# Fitting a minibinder to a bacterial effector binding domain

A methionine on one of the target's helices is the landmark of this site, approached from several sides by the starting design, a 66-residue minibinder. The target is a bacterial transcription activator effector binding domain-containing protein from Eubacteriales, and the sequence may cover only one domain of it.

Target sequence: MLEIKENQELNVTNILSFRGKIKQSELEGIGKEMECYIHSSGAKKSETPITATYGVEGDTFDMEILMPIDRSIASTDRFVFKNQIKIVNAVTASYKGHPMGLQEACNELNQYITEHRLQPITVGYNVTKEMDMLNLDNTQIDVFVGISPNIL

Starting binder sequence: SNHMRPVAVFALLGVVKTPPFQKVIAKAGGDPKEIEKRTREFAKRLGMTDEYAENLLEVYKDYAAN

Folding the sequences together gives this model.
């Protein structure tokens, strides 16, 4: 079931980011590399990762993985430290259900944006709020899409 | 399309890392047929559809190959 709200905000500070084209089979490895770098830098993950997908071609994702952490750390060639991500005036879909069902939720959100003549200025940012690995039907994911404040 | 989004892949990776899943797979003794059977049975016990069970198996195979 999906609940859609307007005028929301995603605001997270201290984030390690990976941006690139990743095969599905590489996702675990990239995640581990990021976690290892965070730990070796003396930092800790502060929240669940956030994902943003810009495109899909076969088994390859053009995407960003955002790991919120508890302090500033140095960027590398592969991982960029960002002081903050802030998506203002967002429309948010709060999805409860199995993560495999997220695509349908995203389709409903896109339909809502079109029907209400909202102007999206970001891709969807997927924020996992709850996940029980032994009962994935109770997963909660919020999808944030930034909306232009000037609707001309 | 039934193409898995990254968040779903990460969720299923989480499932394969759980102690209950690892215990069930360890009993397969490395036998590919037993691993597939046990993975599907595990998924079904968690209430996954047949499609989602195959996705879990796909993610496990990627995980085990790394």
């Amino acid at each position: 079931m999906l609940e859609i709200k307007e005028n929301q905000e995603l605001n997270v500070t201290n984030i390690l980011s990976f941006r690139g084209k990743i095969k599905q089979s590489e996702l675990e490895g990239i995640g581990k590399e990021m976690e290892c770098y965070i730990h070796s830098s003396g930092a800790k993950k502060s929240e669940t990762p956030i994902t943003a997908t810009y495109g899909v071609e076969g088994d390859t994702f053009d995407m960003e993985i955002l790991m919120p952490i508890d302090r500033s750390i140095a960027s590398t060639d592969r991982f960029v430290f960002k002081n903050q991500i802030k998506i203002v005036n967002a429309v948010t879909a709060s999805y409860k259900g199995h993560p495999m069902g997220l695509q349908e939720a995203c389709n409903e959100l896109n339909q809502y944006i079109t029907e209400h003549r909202l102007q999206p200025i970001t891709v969807g940012y997927n924020v996992t709020k709850e996940m029980d690995m032994l009962n994935l039907d109770n997963t909660q994911i919020d999808v944030f899409v930034g909306i232009s404040p000037n609707i001309l | 399309s039934n193409h898995m989004r990254p968040v779903a892949v990460f969720a299923l990776l989480g499932v394969v890392k759980t102690p209950p899943f690892q215990k069930v797979i360890a009993k397969a003794g490395g036998d590919p047929k037993e691993i597939e059977k046990r993975t599907r049975e595990f998924a079904k016990r968690l209430g996954m559809t047949d499609e989602y069970a195959e996705n879990l198996l796909e993610v496990y195979k990627d995980y085990a190959a790394n």

All structures and outcomes here are computed, and none has been checked by experiment. The landmark methionine is target M100. Every change is made in the binder, and each round is compared with the best design so far.

## The target's strands and neighbouring helices

Round 1. Binder F10, in helix 1, rests on target L27, T51 and I65, while loop residue M48 only grazes target L136. What does F10->M/M48->Q do?

Prediction: The pair is predicted to be advantageous and is carried forward. M10 keeps L27 and T51 but lets go of I65, and Q48 hydrogen-bonds to target H98. Binder E51 reaches target M100, while M4, R5 and V7 lose some packing. A flexible methionine may settle more easily than a rigid ring, and glutamine offers a polar partner for histidine, but neither change is tested alone.

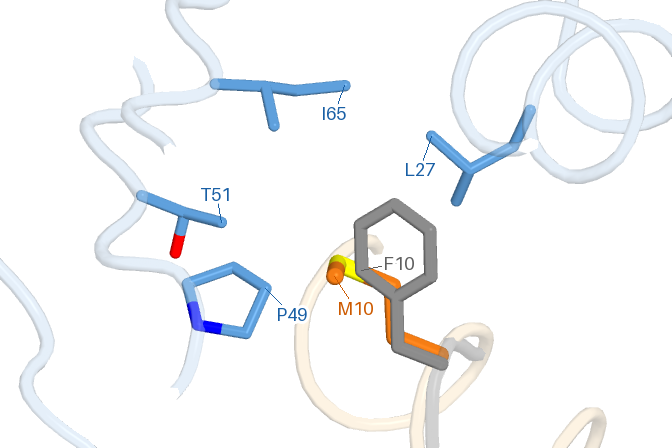
F10->M beside target L27, P49, T51 and I65, with the old side chain gray, the new one orange and target residues blue. Only one of the repeated predictions is pictured each time, with dashes for its possible hydrogen bonds; the text counts only contacts that most of the models share.

Round 2. Near the start of helix 1, binder P6 lies against target F61 and M63; L46, in helix 3, just brushes target L134. How does P6->L/L46->M fare?

Prediction: This combination is predicted to be severely damaging, leaving no reliable binding pose, and is dropped. Proline's compact ring may both start the helix and fit the strand surface, though L46->M could also be responsible.

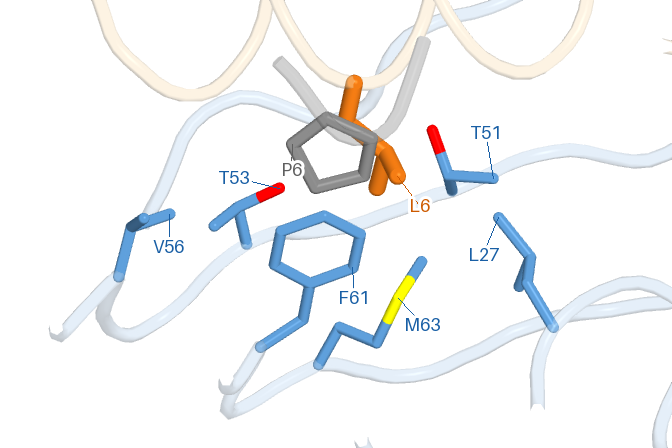
P6->L laid onto the earlier design's pose, near target T53, F61 and M63.

Round 3. Binder R5, just before helix 1, currently hydrogen-bonds to target Q24 and leans on F61. What follows from R5->N?

Prediction: The shorter side chain is predicted to be advantageous, and the binder keeps it. N5 hydrogen-bonds to the backbone of target P99, which binder A8 now touches too. The binder gives up contacts from T18 to target L134, Q48 to H98 and Y52 to M100. Asparagine often caps the start of a helix and may help seat this one.

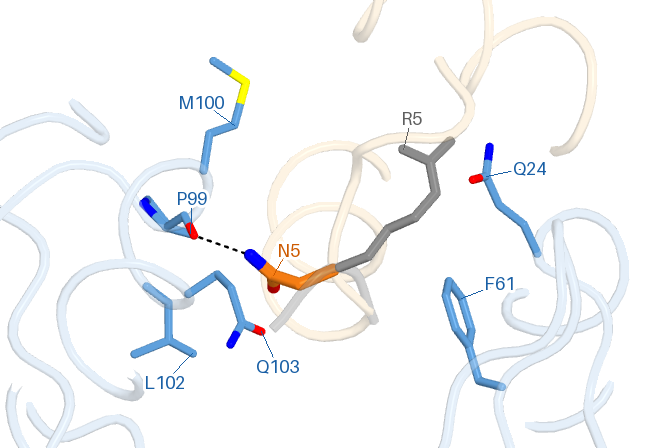
R5->N among target Q24, F61, P99, M100, L102 and Q103.

## Around target M133 and L134

Round 4. Binder T18, in the loop after helix 1, sits against target M133. What happens with T18->V?

Prediction: On this design the change is predicted to be highly damaging and is not kept. No dependable pose emerges. Valine is about threonine's size and lacks only its polar character, so the contacts do not explain so large an effect.

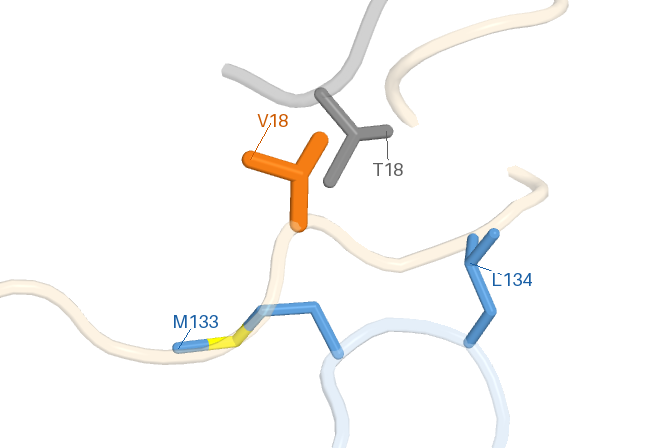
T18->V laid onto the earlier design's pose, beside target M133 and L134.

Round 5. Binder G14, in helix 1, makes only glancing contact with target M133. What is the effect of G14->Y?

Prediction: Tyrosine is predicted to be very damaging, so glycine stays. The ring does reach target M131 and M133, but binder V15 loses M133 and Q48 loses a hydrogen bond to target D137. The added bulk probably displaces the loop from its existing partners.

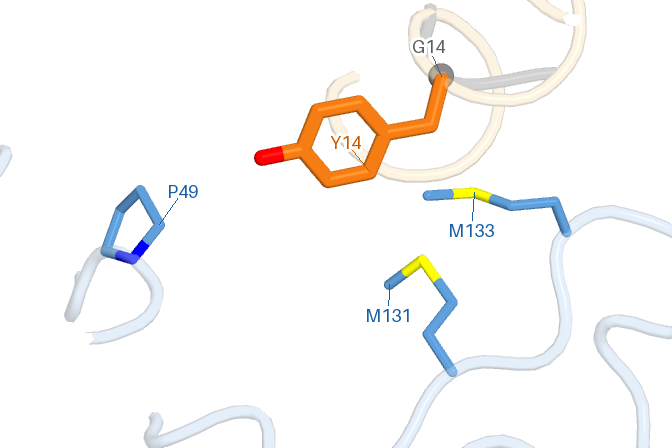
G14->Y with target P49, M131 and M133.

Round 6. Next along the helix, binder V15 nestles against target M133 and L136. How does V15->A compare?

Prediction: The change is predicted to be damaging and is set aside. A15 hardly reaches M133 and no longer meets L136. Binder T18 and P20 pick up target L134, but that apparently cannot replace valine's hydrophobic fit.

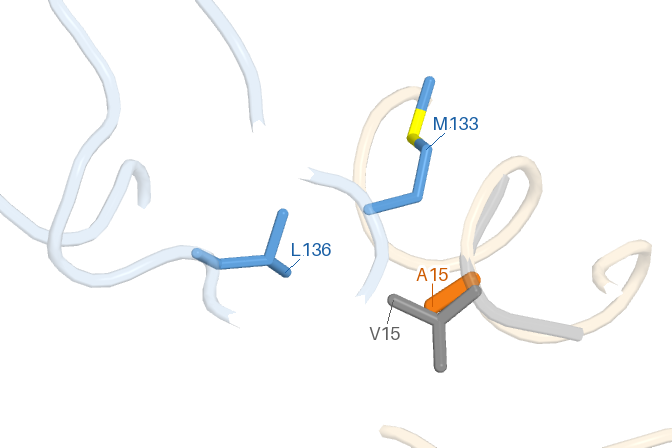
V15->A next to target M133 and L136.

Round 7. Binder A8, in helix 1, touches target P99 and M100, and P20, in helix 2, skims target L134. What comes of A8->L/P20->E?

Prediction: Together they are predicted to be advantageous, giving a new best design so far. L8 holds the same partners with a larger nonpolar side chain, and E20 lies against L134. Binder P6 gains target T53, Q48 regains H98 and Y52 regains M100, while A11 leaves P99. Fuller coverage of P99 and M100 is a plausible cause, although the credit cannot be divided between the two changes.

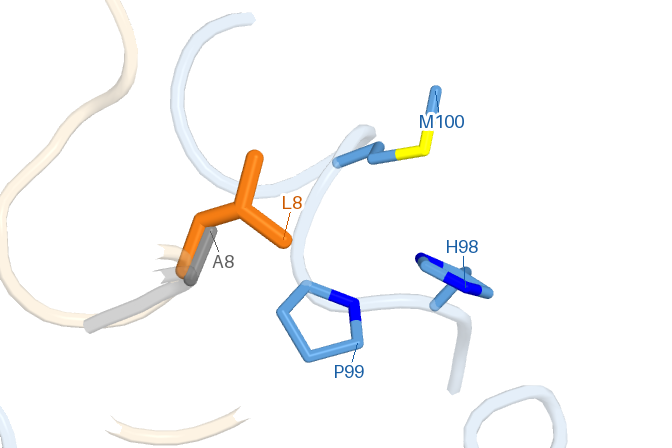
A8->L beside target H98, P99 and M100.

## The margins of the interface

Round 8. Neither binder K37, in helix 3, nor E54, in helix 4, has a lasting contact with the target. What does K37->R/E54->D bring?

Prediction: Both are predicted to be tolerated, with no real gain, and neither is adopted. The new residues also stay clear of the target, though binder Y52 slips off target M100. Keeping the same charges away from the interface probably disturbs little.

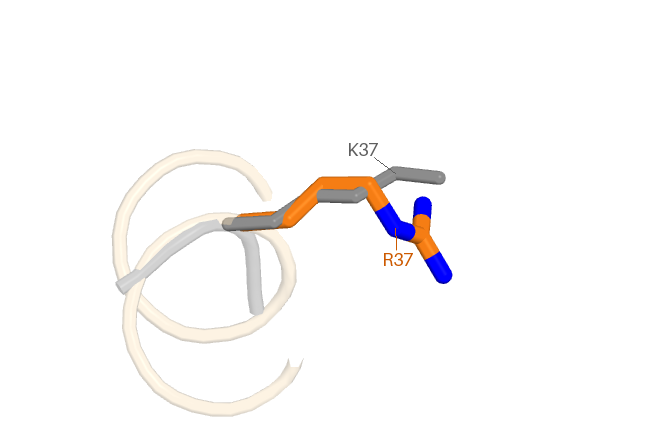
K37->R, with no target residue near enough to be drawn.

Round 9. The binder's terminal residue, N66, hydrogen-bonds to the backbone of target S25. How does N66->D turn out?

Prediction: Aspartate is predicted to be tolerated, leaving the best design so far in place. D66 loses the bond and only grazes S25, which suggests that this bond at a chain end contributes little.

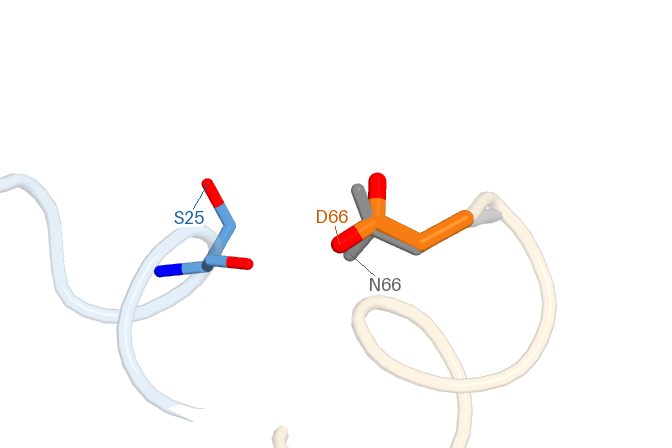
N66->D near target S25.

Round 10. Binder T18 still meets target M133, and E54 has no regular partner. What does T18->V/E54->D do now?

Prediction: This time the outcome is about level: the pair is predicted to be tolerated, but is not taken up. V18 keeps M133, D54 stays out of contact, and binder Y52 loses target M100. The contrast with round 4 could come from E54->D or from the changes adopted in round 7.

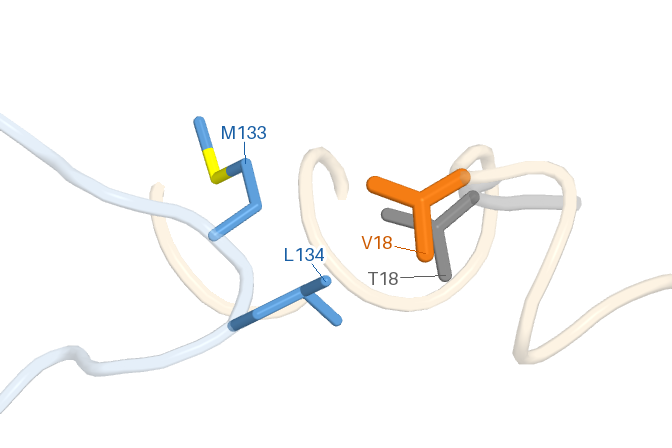
T18->V beside target M133 and L134.

## The target's hydrophobic loop and the binder's periphery

Round 11. Binder V15 contacts target M133 and L136, with T18 also on M133. What results from V15->I/T18->Y?

Prediction: A heavily damaging effect is predicted, and the pair is discarded. I15 retains both partners, while Y18 shifts to target L134. Binder Y52 gains target L136, but A11 loses it, E20 loses L134, and Q48 loses its bond to D137. The larger side chains seem to rearrange the packing along this loop.

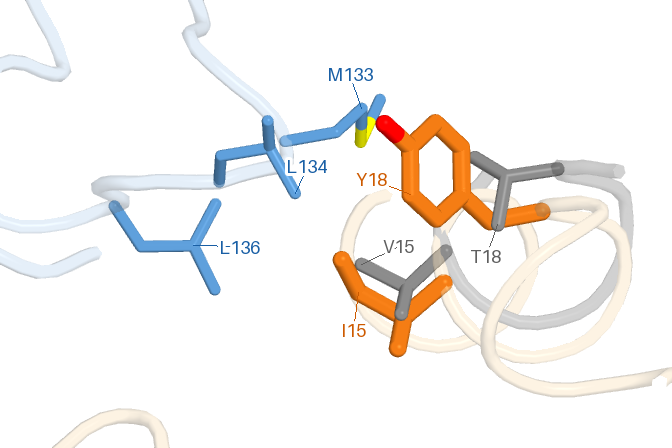
V15->I/T18->Y against target M133, L134 and L136.

Round 12. Binder N2, near the chain's start, and E54 both lack a consistent target contact. How does N2->H/E54->D fare?

Prediction: Little moves, and the pair, predicted to be tolerated, is not retained. Neither new residue engages the target, which probably explains the indifference.

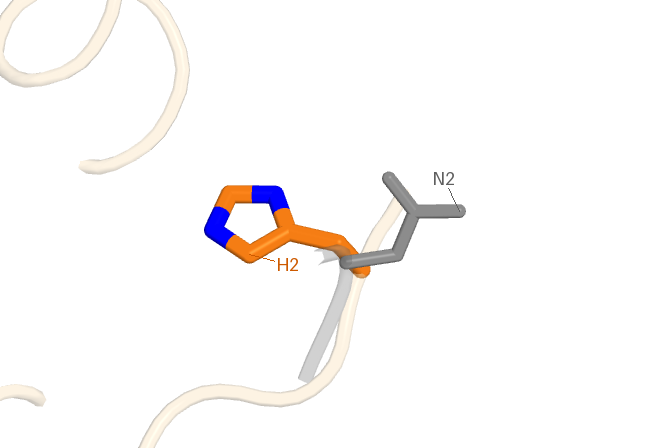
N2->H, with no target residue close enough to appear.

Round 13. Binder L12, in helix 1, lightly touches target L136, and E20 rests on target L134. What happens with L12->K/E20->A?

Prediction: These changes are predicted to be severely damaging and are rejected. The binder has no trustworthy pose. Lysine may put a charge where the binder's own hydrophobic packing needs leucine, or alanine may cover L134 too thinly; this round cannot separate the two.

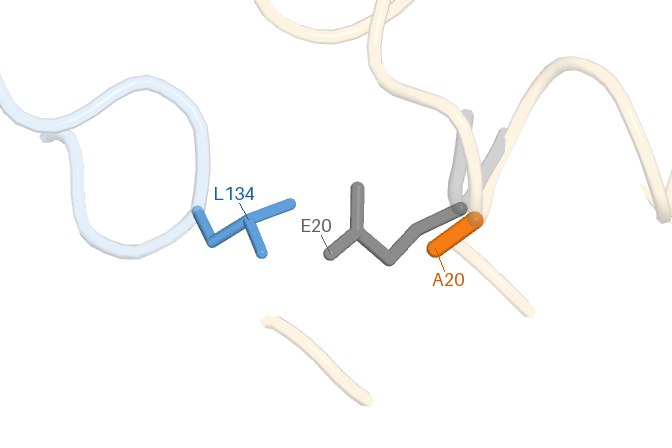
E20->A laid onto the earlier design's pose, near target L134.

Round 14. Binder E51, in helix 4, lies along target M100. What does the charge reversal E51->K do?

Prediction: Lysine is predicted to be tolerated, without improving matters, so glutamate remains. K51 touches M100 as well. The contact likely uses the nonpolar stem that both side chains share, making the charge at the tip unimportant.

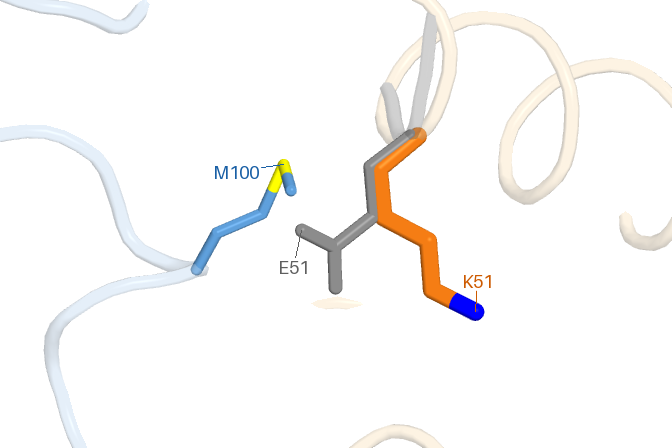
E51->K alongside target M100.

Round 15. With binder V15 set against target M133 and L136, what does V15->I do alone?

Prediction: One extra carbon is predicted to be strongly damaging, and valine stays. I15 keeps L136 but loses M133. As in round 11, binder A11 comes off target L136 and Q48 loses D137, so isoleucine could account for that result without the tyrosine. Since alanine also fares worse, the space appears closely matched to valine.

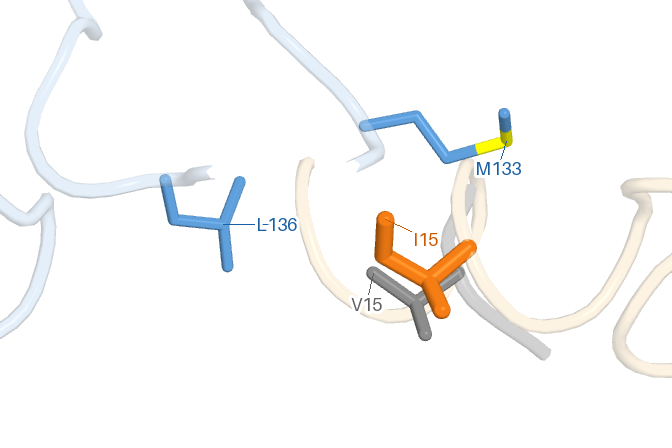
V15->I next to target M133 and L136.

Round 16. Binder T18 touches target M133. How does T18->V fare by itself on the present design?

Prediction: It is predicted to be tolerated, though it offers no reason to replace threonine. V18 holds M133, and binder L13 gains target L27. E54->D is therefore not needed for this tolerance. The round 7 changes may have steadied the complex enough to accept valine, but the contacts do not show how.

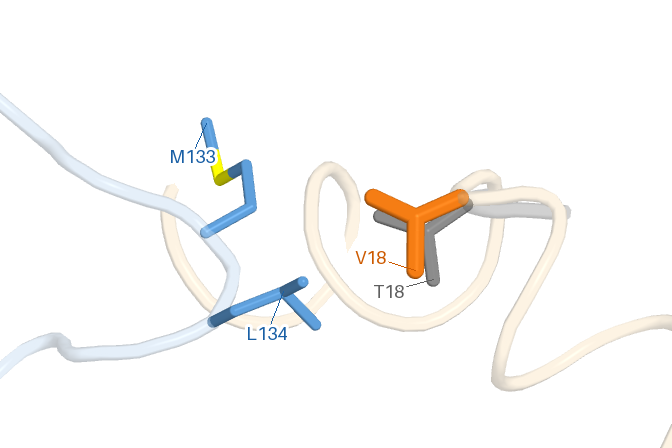
T18->V with target M133 and L134.

Round 17. Binder P6 now sits on target T53, F61 and M63, and V15 on target M133 and L136. What follows from P6->W/V15->M?

Prediction: The pair is predicted to be deeply damaging and goes no further. No convincing pose is found. Both changes enlarge residues that seem to fit snugly, and either could be enough. Position 6 is never changed alone, so its role is less certain than that of position 15.

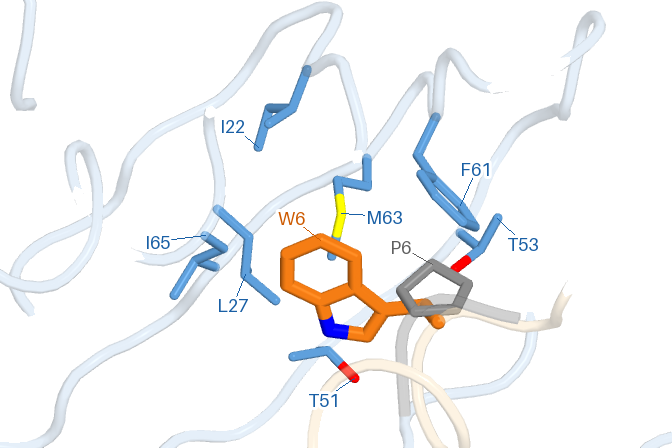
P6->W among target L27, T51, T53, F61 and M63.

Round 18. Binder N2 has no stable target partner, while T18 meets target M133. What is the result of N2->H/T18->V?

Prediction: The design holds about even, so the pair is predicted to be tolerated and is not adopted. H2 stays off the target and V18 keeps M133, consistent with a similarly sized side chain sufficing there on this background.

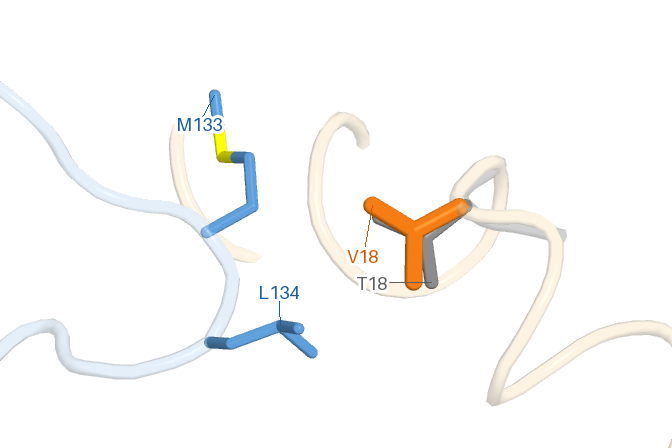
T18->V close to target M133 and L134.

## What this target wants

The best design overall comes from round 7 and carries R5->N/A8->L/F10->M/P20->E/M48->Q. Its modelled interface is confident, and it is predicted to be far better than the start.

Final binder sequence: SNHMNPVLVMALLGVVKTPEFQKVIAKAGGDPKEIEKRTREFAKRLGQTDEYAENLLEVYKDYAAN

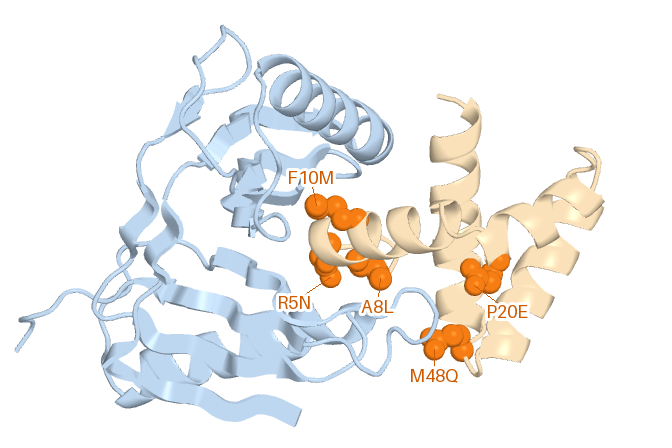
The whole final complex, with the target pale blue, the binder pale orange and side chains that differ from the start as orange spheres.

The predictions favor a largely nonpolar helix 1 with carefully matched side-chain sizes. Binder P6 sits on target T53, F61 and M63, L8 covers P99 and M100, and M10 meets L27, P49 and T51. Binder V7, V9, A11 and L13 complete this face, though they are never varied. Against the target loop bearing M133 and L136, the clearest preferences are valine at binder position 15 and glycine over tyrosine at 14. Position 18 takes threonine or, in the improved design, valine.

Around that core, the favored design has polar partners: binder Q48 for target H98 and D137, K17 for E28, and E58 and D62 for Q24. Binder E20 and L46 rest on target L134, and Y52 on H98 and M100. Asparagine is preferred to arginine at binder position 5, although it holds no steady contact in the final model. The substitutions tried at binder positions 2, 37, 51, 54 and 66 matter little.

The predictions argue against adding bulk at binder position 14 and against enlarging or shrinking V15. Less firmly, because these changes come only in pairs, they also discourage a large residue at 6 and a charge at 12.